# Side-chain replacements in a minibinder against an ArnR1-like winged helix protein

The binder covers an exposed β-strand of its target, together with nearby loops and helix ends, on a surface where hydrophobic side chains lie among several arginines. The target is an ArnR1-like winged helix-turn-helix domain-containing protein from a Thermoprotei archaeon, and the binder is a 63-residue miniprotein.

Target sequence: MVSRLDAKDGRILYVLKVLKQHGLVRVRESLIHKIFYYITRDKLSVKFDFYDNVKFSYEIRERLEKLCERGYIRRIFLVARLGGVYIPLYSITEKGLEYLERRERLSKKDARIIEKFISKVAKKKSFRE

Starting binder sequence: MKTKEEMKKELIEEASELAKEYPPETDIVAIHTDEKGGIIAGINATEEKLKELAKEFGVKIDL

The two are predicted to dock like this:
């Protein structure tokens, strides 16, 4: 039996779950970084460090890689129209959703922060990109 | 729990859902990894493109 993920991994999975609930089933890595960029500083109980200019967290990238390796999320690649460029999209798997339901101990405060922010921005095309 | 065949079917289904959003000739490749190893599936992707992605992400596959 796989042991519990840590609180940061749980928040990443929860963000993907809430995005899926809003119809954003497969998302670019940059959207995940951007969401945490805006909610992590003074809102969430967990903190990610960012390169502010590009809204990028090396820790988030590393955690996404490990979540993929363990089957909680997966990658789907879209080839750009001109060819040769693969654009990875991330989606939560059934294993990831089961983890959230049965093992994740996400605080009500953090869940509300994630839900409220995503519901605010999910329909904004400029943010989703 | 899931066999490789079941997971490959899931990947094709998810790639097919994404393909509905793009022109029919769009190359789409899905990769899943877990403790059992890796599985890759594609829509319109050539065997060469599948091998390239498998190599890049360290996935050993049978095509």
């Amino acid at each position: 039996m796989v042991s519990r993920l840590d609180a940061k991994d749980g928040r990443i999975l929860y963000v993907l779950k809430v995005l899926k609930q809003h119809g954003l089933v497969r998302v670019r890595e940059s959207l995940i970084h951007k969401i945490f960029y805006y909610i992590t500083r003074d809102k969430l109980s967990v903190k990610f460090d960012f390169y502010d200019n590009v809204k990028f967290s090396y820790e988030i990238r590393e955690r996404l890689e490990k979540l993929c390796e363990r089957g909680y999320i997966r990658r789907i690649f879209l080839v750009a129209r001109l060819g040769g460029v693969y654009i990875p999209l991330y989606s939560i798997t059934e294993k990831g959703l089961e983890y959230l339901e049965r093992r994740e101990r996400l605080s009500k405060k953090d869940a509300r922060i994630i839900e409220k922010f995503i519901s605010k921005v999910a329909k904004k095309k400029s943010f989703r990109e | 729990m899931k066999t490789k065949e079941e997971m490959k079917k899931e990947l094709i289904e998810e790639a097919s859902e994404l393909a509905k959003e793009y022109p029919p000739e769009t190359d789409i490749v899905a990769i899943h990894t877990d403790e059992k190893g890796g599985i890759i599936a594609g829509i319109n992707a050539t065997e060469e493109k599948l091998k390239e992605l498998a190599k890049e992400f360290g996935v050993k596959i049978d095509l």

All structures and outcomes here are computed rather than measured, so each effect on binding is at best a plausible estimate.

In the starting model, the binder's first strand and its flanking residues form backbone hydrogen bonds with target Gly71, Arg75, Phe77 and Val79. The binder's first helix covers target Ile76 and Leu89 and presents glutamates to target Arg26 and Arg74, while its second helix rests against target Phe77 and Tyr86. Each variant is made from, and compared with, the current lead, which is initially the starting design. All replacements are in the binder.

(1) Ala30→Glu with Leu53→Ile ranks far lower than the starting design. In the lead, Ala30 on the first strand sits against target Ile76, and Leu53 on the second helix meets target Phe77 and Tyr86. The variant cannot be placed reliably on the target. A larger, charged group beside Ile76 is a plausible cause, but this pair alone does not separate the two replacements.

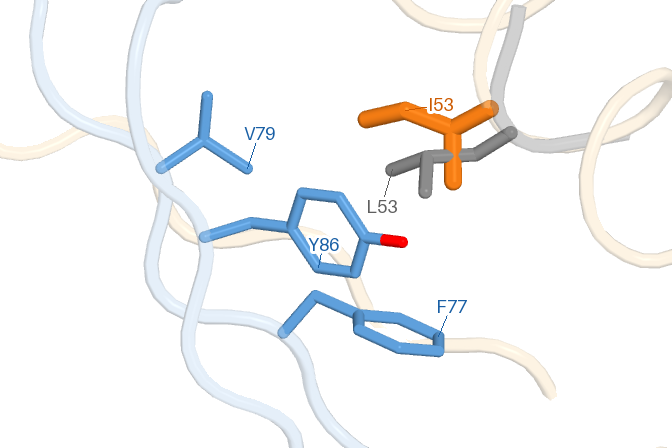
Leu53→Ile beside target Phe77, Val79 and Tyr86, with the old side chain in gray, the new one in orange and target residues in blue. These views use one predicted model apiece and draw its polar contacts as dashes; a bond that most other predictions lack is treated as absent in the text.

(2) Tyr22→Leu with Asp34→Phe is predicted to bind worse. Both positions lie in loops, where Tyr22 rests on target Leu78 and Asp34 only grazes target Glu69, Arg70 and Gly71. The variant's binding mode is uncertain, and either the loss of the tyrosine ring or the bulky addition at position 34 could be responsible.

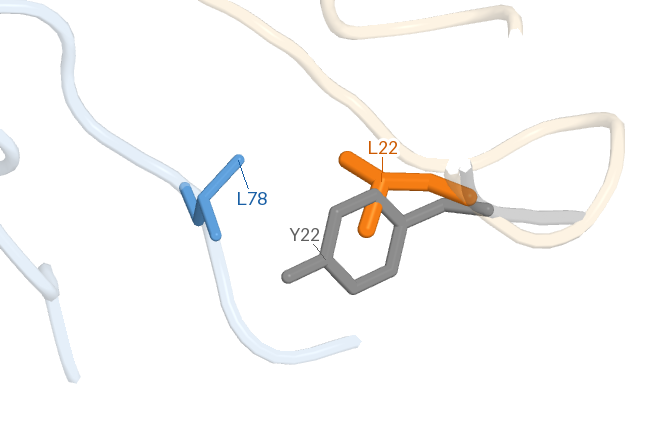
Tyr22→Leu next to target Leu78.

(3) Glu17→Lys with Glu52→Lys leaves predicted binding about the same. Before and after, position 17 on the first helix makes only marginal contact with target Arg26, as does position 52 on the second helix with target Tyr86. Their peripheral placement probably explains why the charge reversals are tolerated. Neither is kept.

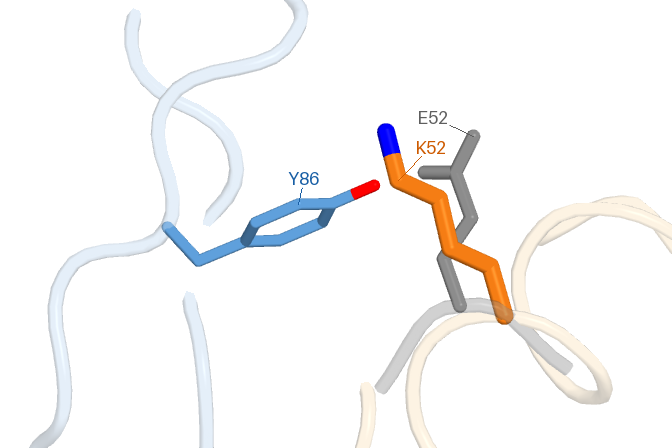
Glu52→Lys near target Tyr86.

(4) Ile28→Gln brings a large predicted loss. Ile28 projects from the binder's first strand onto target Leu78, and with glutamine no dependable complex emerges. A polar amide is presumably a poor substitute for a branched hydrocarbon that both favors strand geometry and complements a leucine.

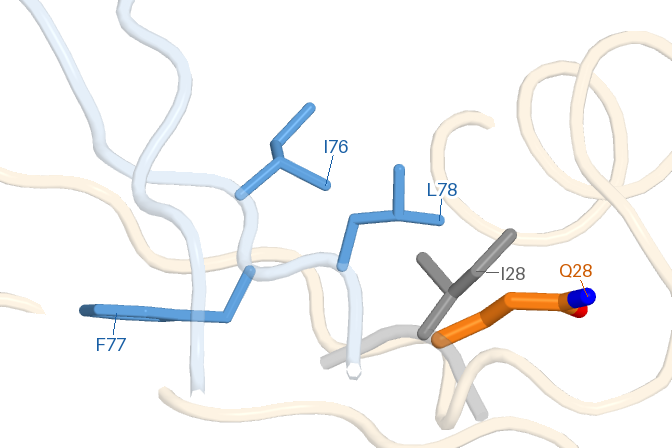
Ile28→Gln superimposed on the lead's pose, with target Ile76, Phe77 and Leu78.

(5) Glu52→Leu is predicted to be tolerated, with no real change in rank. Like glutamate and lysine, leucine hardly reaches target Tyr86. The position appears to care little about charge or hydrophobicity, and the lead retains Glu52.

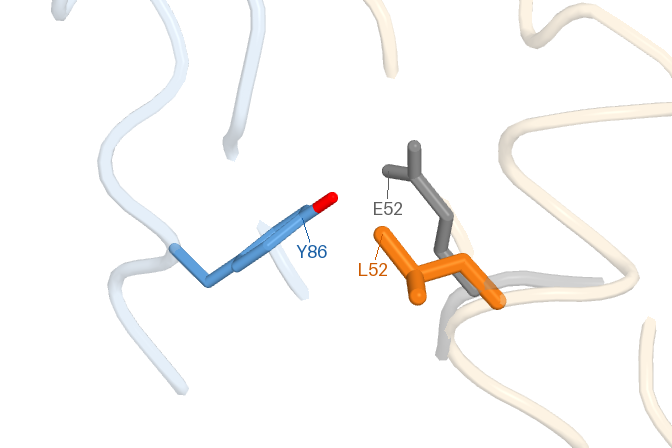
Glu52→Leu near target Tyr86.

(6) With Leu18→His, predicted binding is much weaker. Leu18, on the first helix, lies against target Arg26 and Leu89, whereas the variant has no well-defined position on the target. The flat, polar imidazole probably fits poorly into a site suited to an aliphatic side chain.

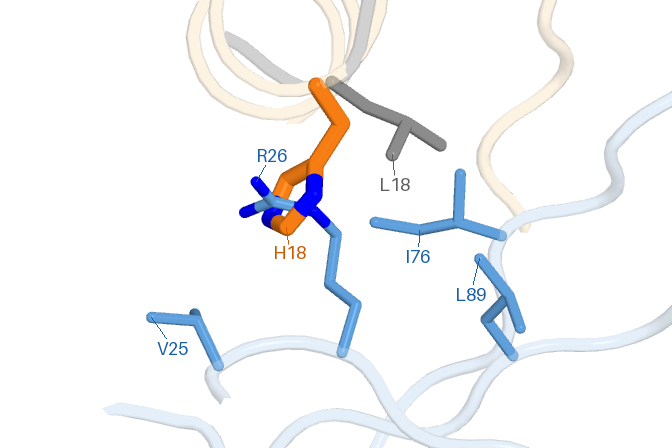
Leu18→His overlaid on the lead's pose, among target Val25, Arg26, Ile76 and Leu89.

(7) Leu53→Ile alone ranks about level with the current lead and is not adopted. Isoleucine preserves the contacts with target Phe77 and Tyr86, so this aromatic patch appears to accept either isomer. The result points to Ala30→Glu as the likely source of the loss in variant 1.

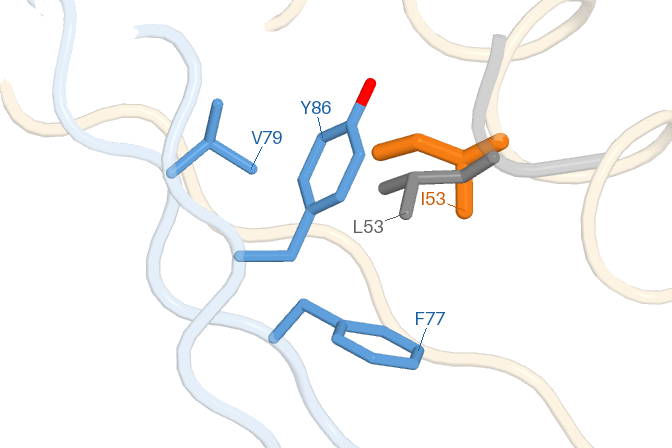
Leu53→Ile with target Phe77, Val79 and Tyr86.

(8) Asp27→Tyr combined with Ala30→Gln ranks lower. Asp27, in the loop before the first strand, touches target Val79 and forms a backbone hydrogen bond with it, while Ala30 faces target Ile76. The new contacts cannot be assigned with confidence. Crowding at position 30 would agree with variant 1, although the tyrosine may also contribute.

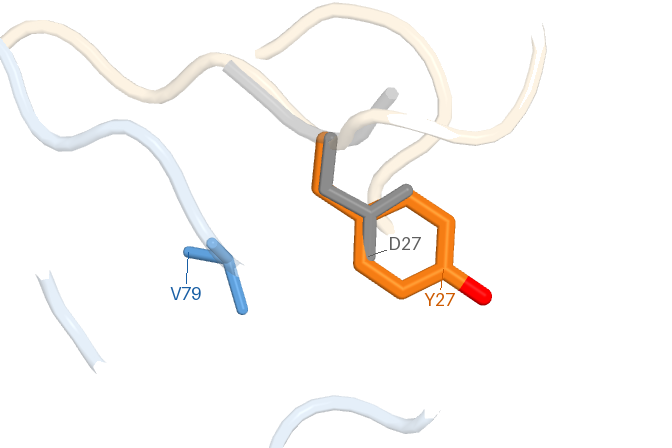
Asp27→Tyr beside target Val79.

(9) Asp27→Gly gives a large predicted gain, and this variant becomes the current lead. The backbone hydrogen bond to target Val79 persists, while the packing against that residue disappears, so the contacts do not explain the improvement. One possibility is that glycine, which can adopt backbone angles unfavorable to other residues, lets the loop enter the paired strand with less strain.

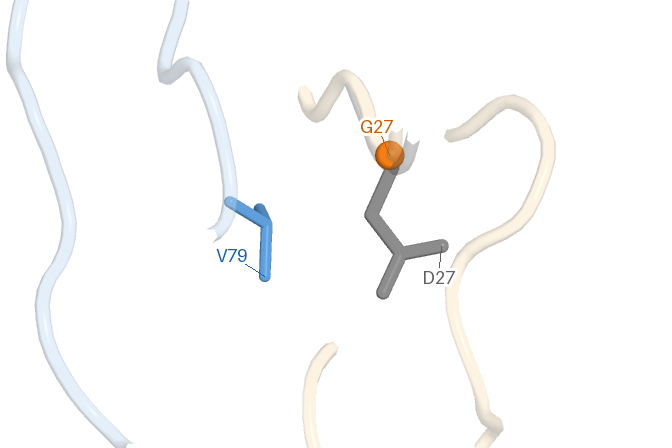
Asp27→Gly beside target Val79.

(10) His32→Asn is predicted to be strongly damaging relative to the new lead. Near the end of the first strand, His32 fits against target Gly71 and Thr93 and hydrogen-bonds to target Arg74. The variant yields no trustworthy arrangement. Asparagine can also form hydrogen bonds, which suggests that the reach and packing surface of the ring matter here.

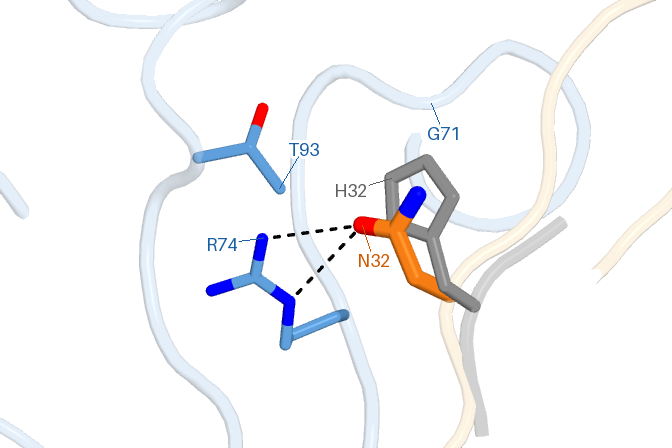
His32→Asn among target Gly71, Arg74 and Thr93.

(11) Tyr22→Glu with Glu35→Phe is predicted to bind far worse. The pair removes both the ring that covers target Leu78 and the loop carboxylate that forms a salt bridge with target Lys95. Either loss could matter, and the modelled complex is too uncertain to distinguish them.

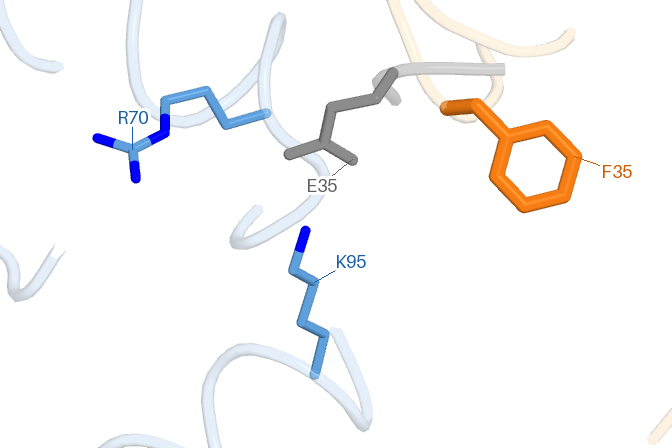
Glu35→Phe laid onto the lead's pose, near target Arg70 and Lys95.

(12) Leu18→Gln together with Glu35→Ser ranks far lower. In the current lead, Leu18 contacts target Arg26, Leu78 and Leu89. Glutamine stays against Arg26 and hydrogen-bonds to it, but leaves both leucines. Ser35 gives up the salt bridge to target Lys95 and merely brushes target Glu69, and the bridge from binder Glu21 to target Arg26 also disappears. The new hydrogen bond apparently cannot offset these losses. Although neither replacement is isolated, the result agrees with variant 6 in suggesting that position 18 needs a hydrophobic residue.

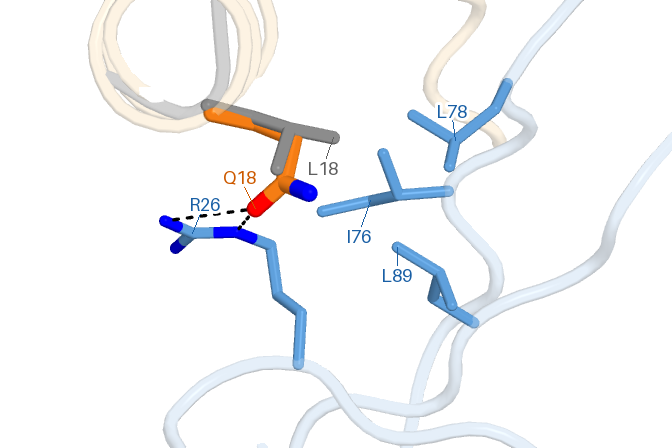
Leu18→Gln with target Arg26, Ile76, Leu78 and Leu89.

(13) For Glu14→Ile with Glu25→Arg, predicted binding is weaker. Glu14, on the first helix, forms salt bridges with target Arg26 and Arg74, hydrogen-bonds to target Ser91 and touches target Ile76. Isoleucine offers only nonpolar contact with Arg74 and Ile76. Binder Ala30 and His32 also lose their packing on target Ile76 and Gly71, respectively. Loop position 25 scarcely meets target Arg81 in either form, so the missing carboxylate at position 14 is the likelier cause, though it is not tested alone.

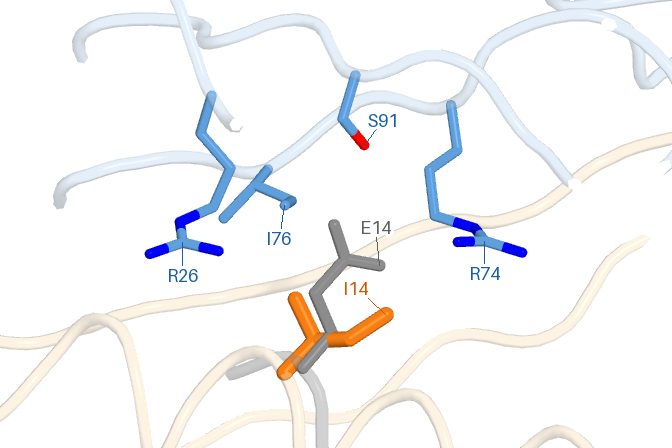
Glu14→Ile among target Arg26, Arg74, Ile76 and Ser91.

(14) Tyr22→Glu on its own produces a large predicted loss. Where tyrosine lies over target Leu78, the glutamate variant has no convincing docked structure. A fairly short, acidic side chain probably covers this hydrophobic spot poorly. This replacement suffices to account for variant 11, leaving the effect of Glu35→Phe unresolved.

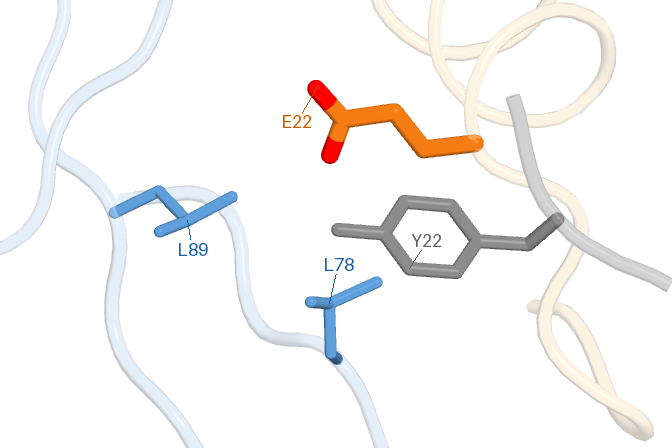
Tyr22→Glu superimposed on the lead's pose, with target Leu78 and Leu89.

(15) Glu21→Asp with Ala30→Ser ranks far below the current lead. Glu21 on the first helix pairs with target Arg26, and Ala30 contacts target Ile76, but the variant's placement is unreliable. Both changes are chemically modest: aspartate may be too short for the salt bridge, and serine may put a hydroxyl against a nonpolar surface. Their shares of the loss are unknown.

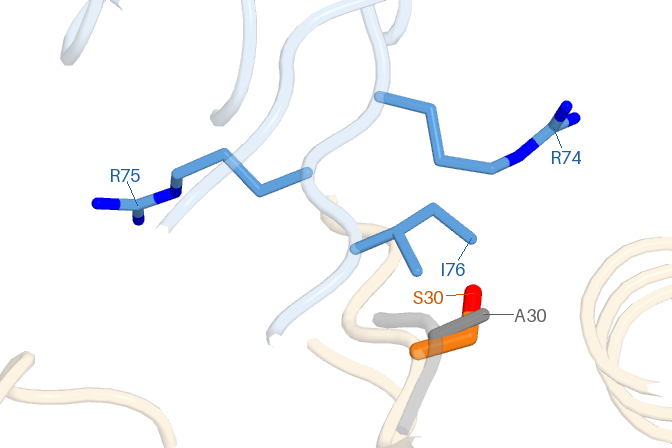
Ala30→Ser opposite target Arg74, Arg75 and Ile76.

(16) Phe57→Tyr is predicted to be advantageous and joins Gly27 in the current lead. On the second helix, tyrosine maintains the ring contacts with target Arg75 and Phe77, and elsewhere binder Val29 gains contact with target Val79. A ring with a polar tip may suit a site that is partly aromatic and partly charged, although no new hydrogen bond to the target is seen.

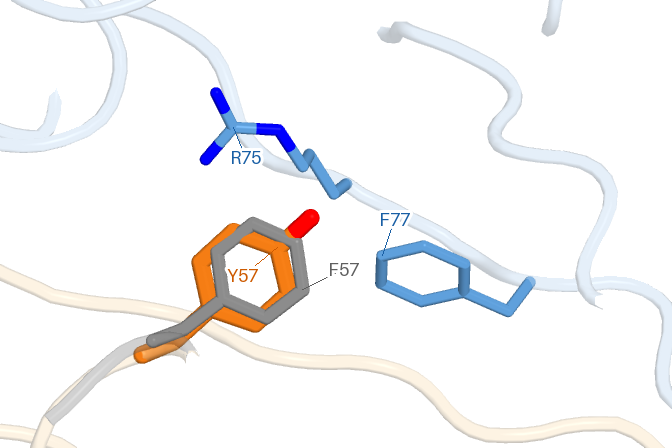
Phe57→Tyr beside target Arg75 and Phe77.

(17) Lys49→Ile makes little difference to predicted binding. Lys49, on the second helix, leans on target Tyr86 and hydrogen-bonds to the backbone of target Gly83. Isoleucine keeps the Tyr86 contact and exchanges the hydrogen bond for packing on target Val79, which binder Val29 in turn loses. These changes may roughly cancel, and Lys49 stays.

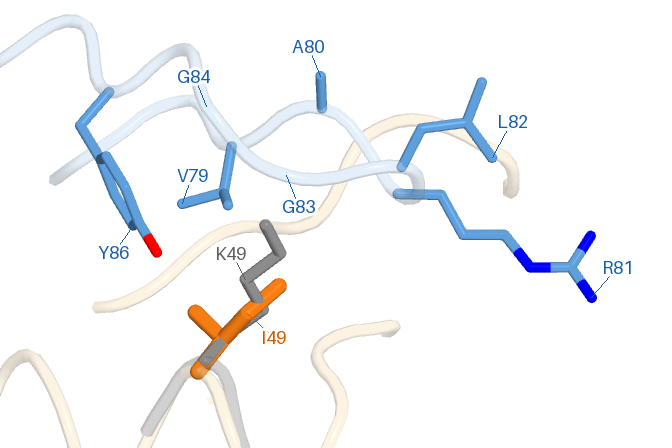
Lys49→Ile with target Val79, Gly83, Tyr86 and neighboring residues.

(18) Glu10→Lys with Leu53→Tyr is predicted to bind much worse. Glu10 on the first helix forms a salt bridge with target Arg74, though it also lies near the like-charged target Glu94. Leu53 sits on target Phe77 and Tyr86. No reliable complex is obtained for the variant. Lysine could repel Arg74, and tyrosine could overfill a site that accepts leucine or isoleucine.

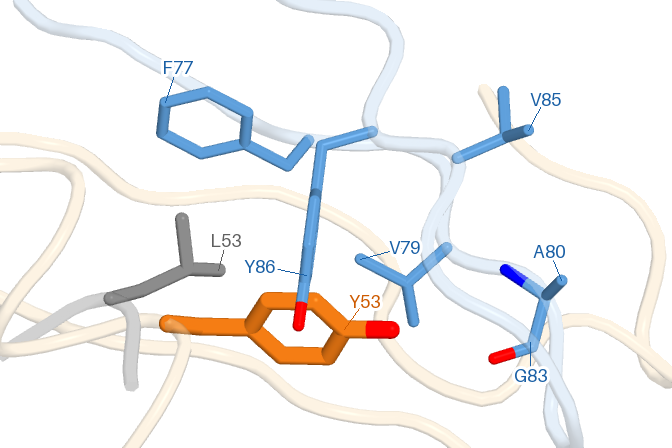
Leu53→Tyr overlaid on the lead's pose, with target residues including Phe77, Val79 and Tyr86.

(19) Tyr22→Arg with Ile39→Thr ranks higher, and both replacements are carried forward. Arginine retains the contact with target Leu78, plausibly through its long aliphatic stem, whereas position 39 on the second strand has no consistent target contact before or after. Binder His32 gains packing against target Arg74, and binder Glu10 is no longer close to target Glu94. The gain could arise at position 22, from an effect of Thr39 on the binder's own fold, or from both.

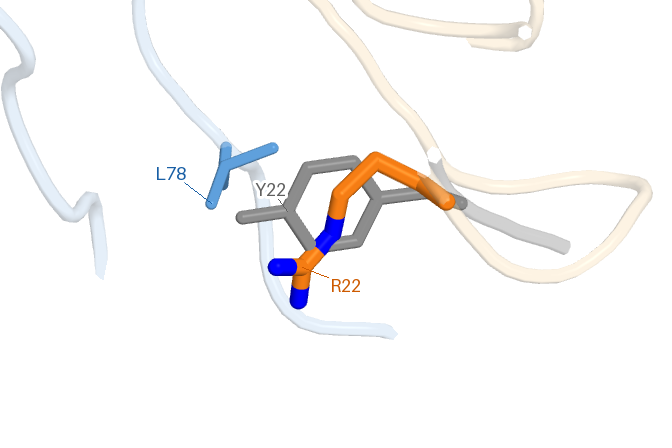
Tyr22→Arg next to target Leu78.

The best design overall is variant 19, which carries Tyr22→Arg, Asp27→Gly, Ile39→Thr and Phe57→Tyr. It ranks far higher than the starting design, and its interface is predicted with confidence.

Final binder sequence: MKTKEEMKKELIEEASELAKERPPETGIVAIHTDEKGGTIAGINATEEKLKELAKEYGVKIDL

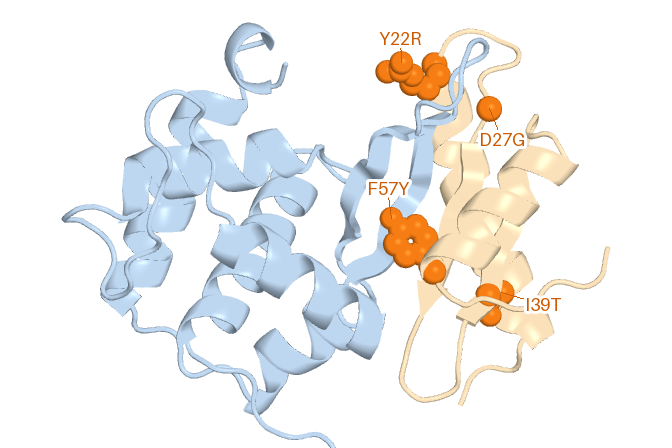
The whole final complex, with the target in pale blue, the binder in pale orange and the side chains that differ from the start as orange spheres.

Against this target, the predictions favor a binder strand that pairs with the backbone from target Arg75 to Val79. Glycine at binder position 27, just before that strand, gives the largest predicted gain. Along the strand, the preferred side chains are a branched hydrophobic one at 28 and histidine at 32. Alanine is the safest choice at 30, since every larger residue tried there belongs to a lower-ranking variant, although always alongside another replacement.

Around the strand, the predictions favor covering the target's hydrophobic patches. Binder Leu18 lies over target Leu78 and Leu89, with tyrosine or arginine at binder position 22 also covering Leu78. Leucine or isoleucine at binder position 53 suits target Phe77 and Tyr86, and tyrosine at 57 suits target Arg75 and Phe77. Binder glutamates 10, 14, 21 and 35 complement target Arg74, Arg26 and Lys95 and appear worth keeping, though that evidence comes from paired replacements. Binder positions 17, 49 and 52 tolerate the changes tried. The predictions argue against polar residues at 18 and 28, glutamate at 22 and asparagine at 32, and more tentatively against added bulk at 30 or 53.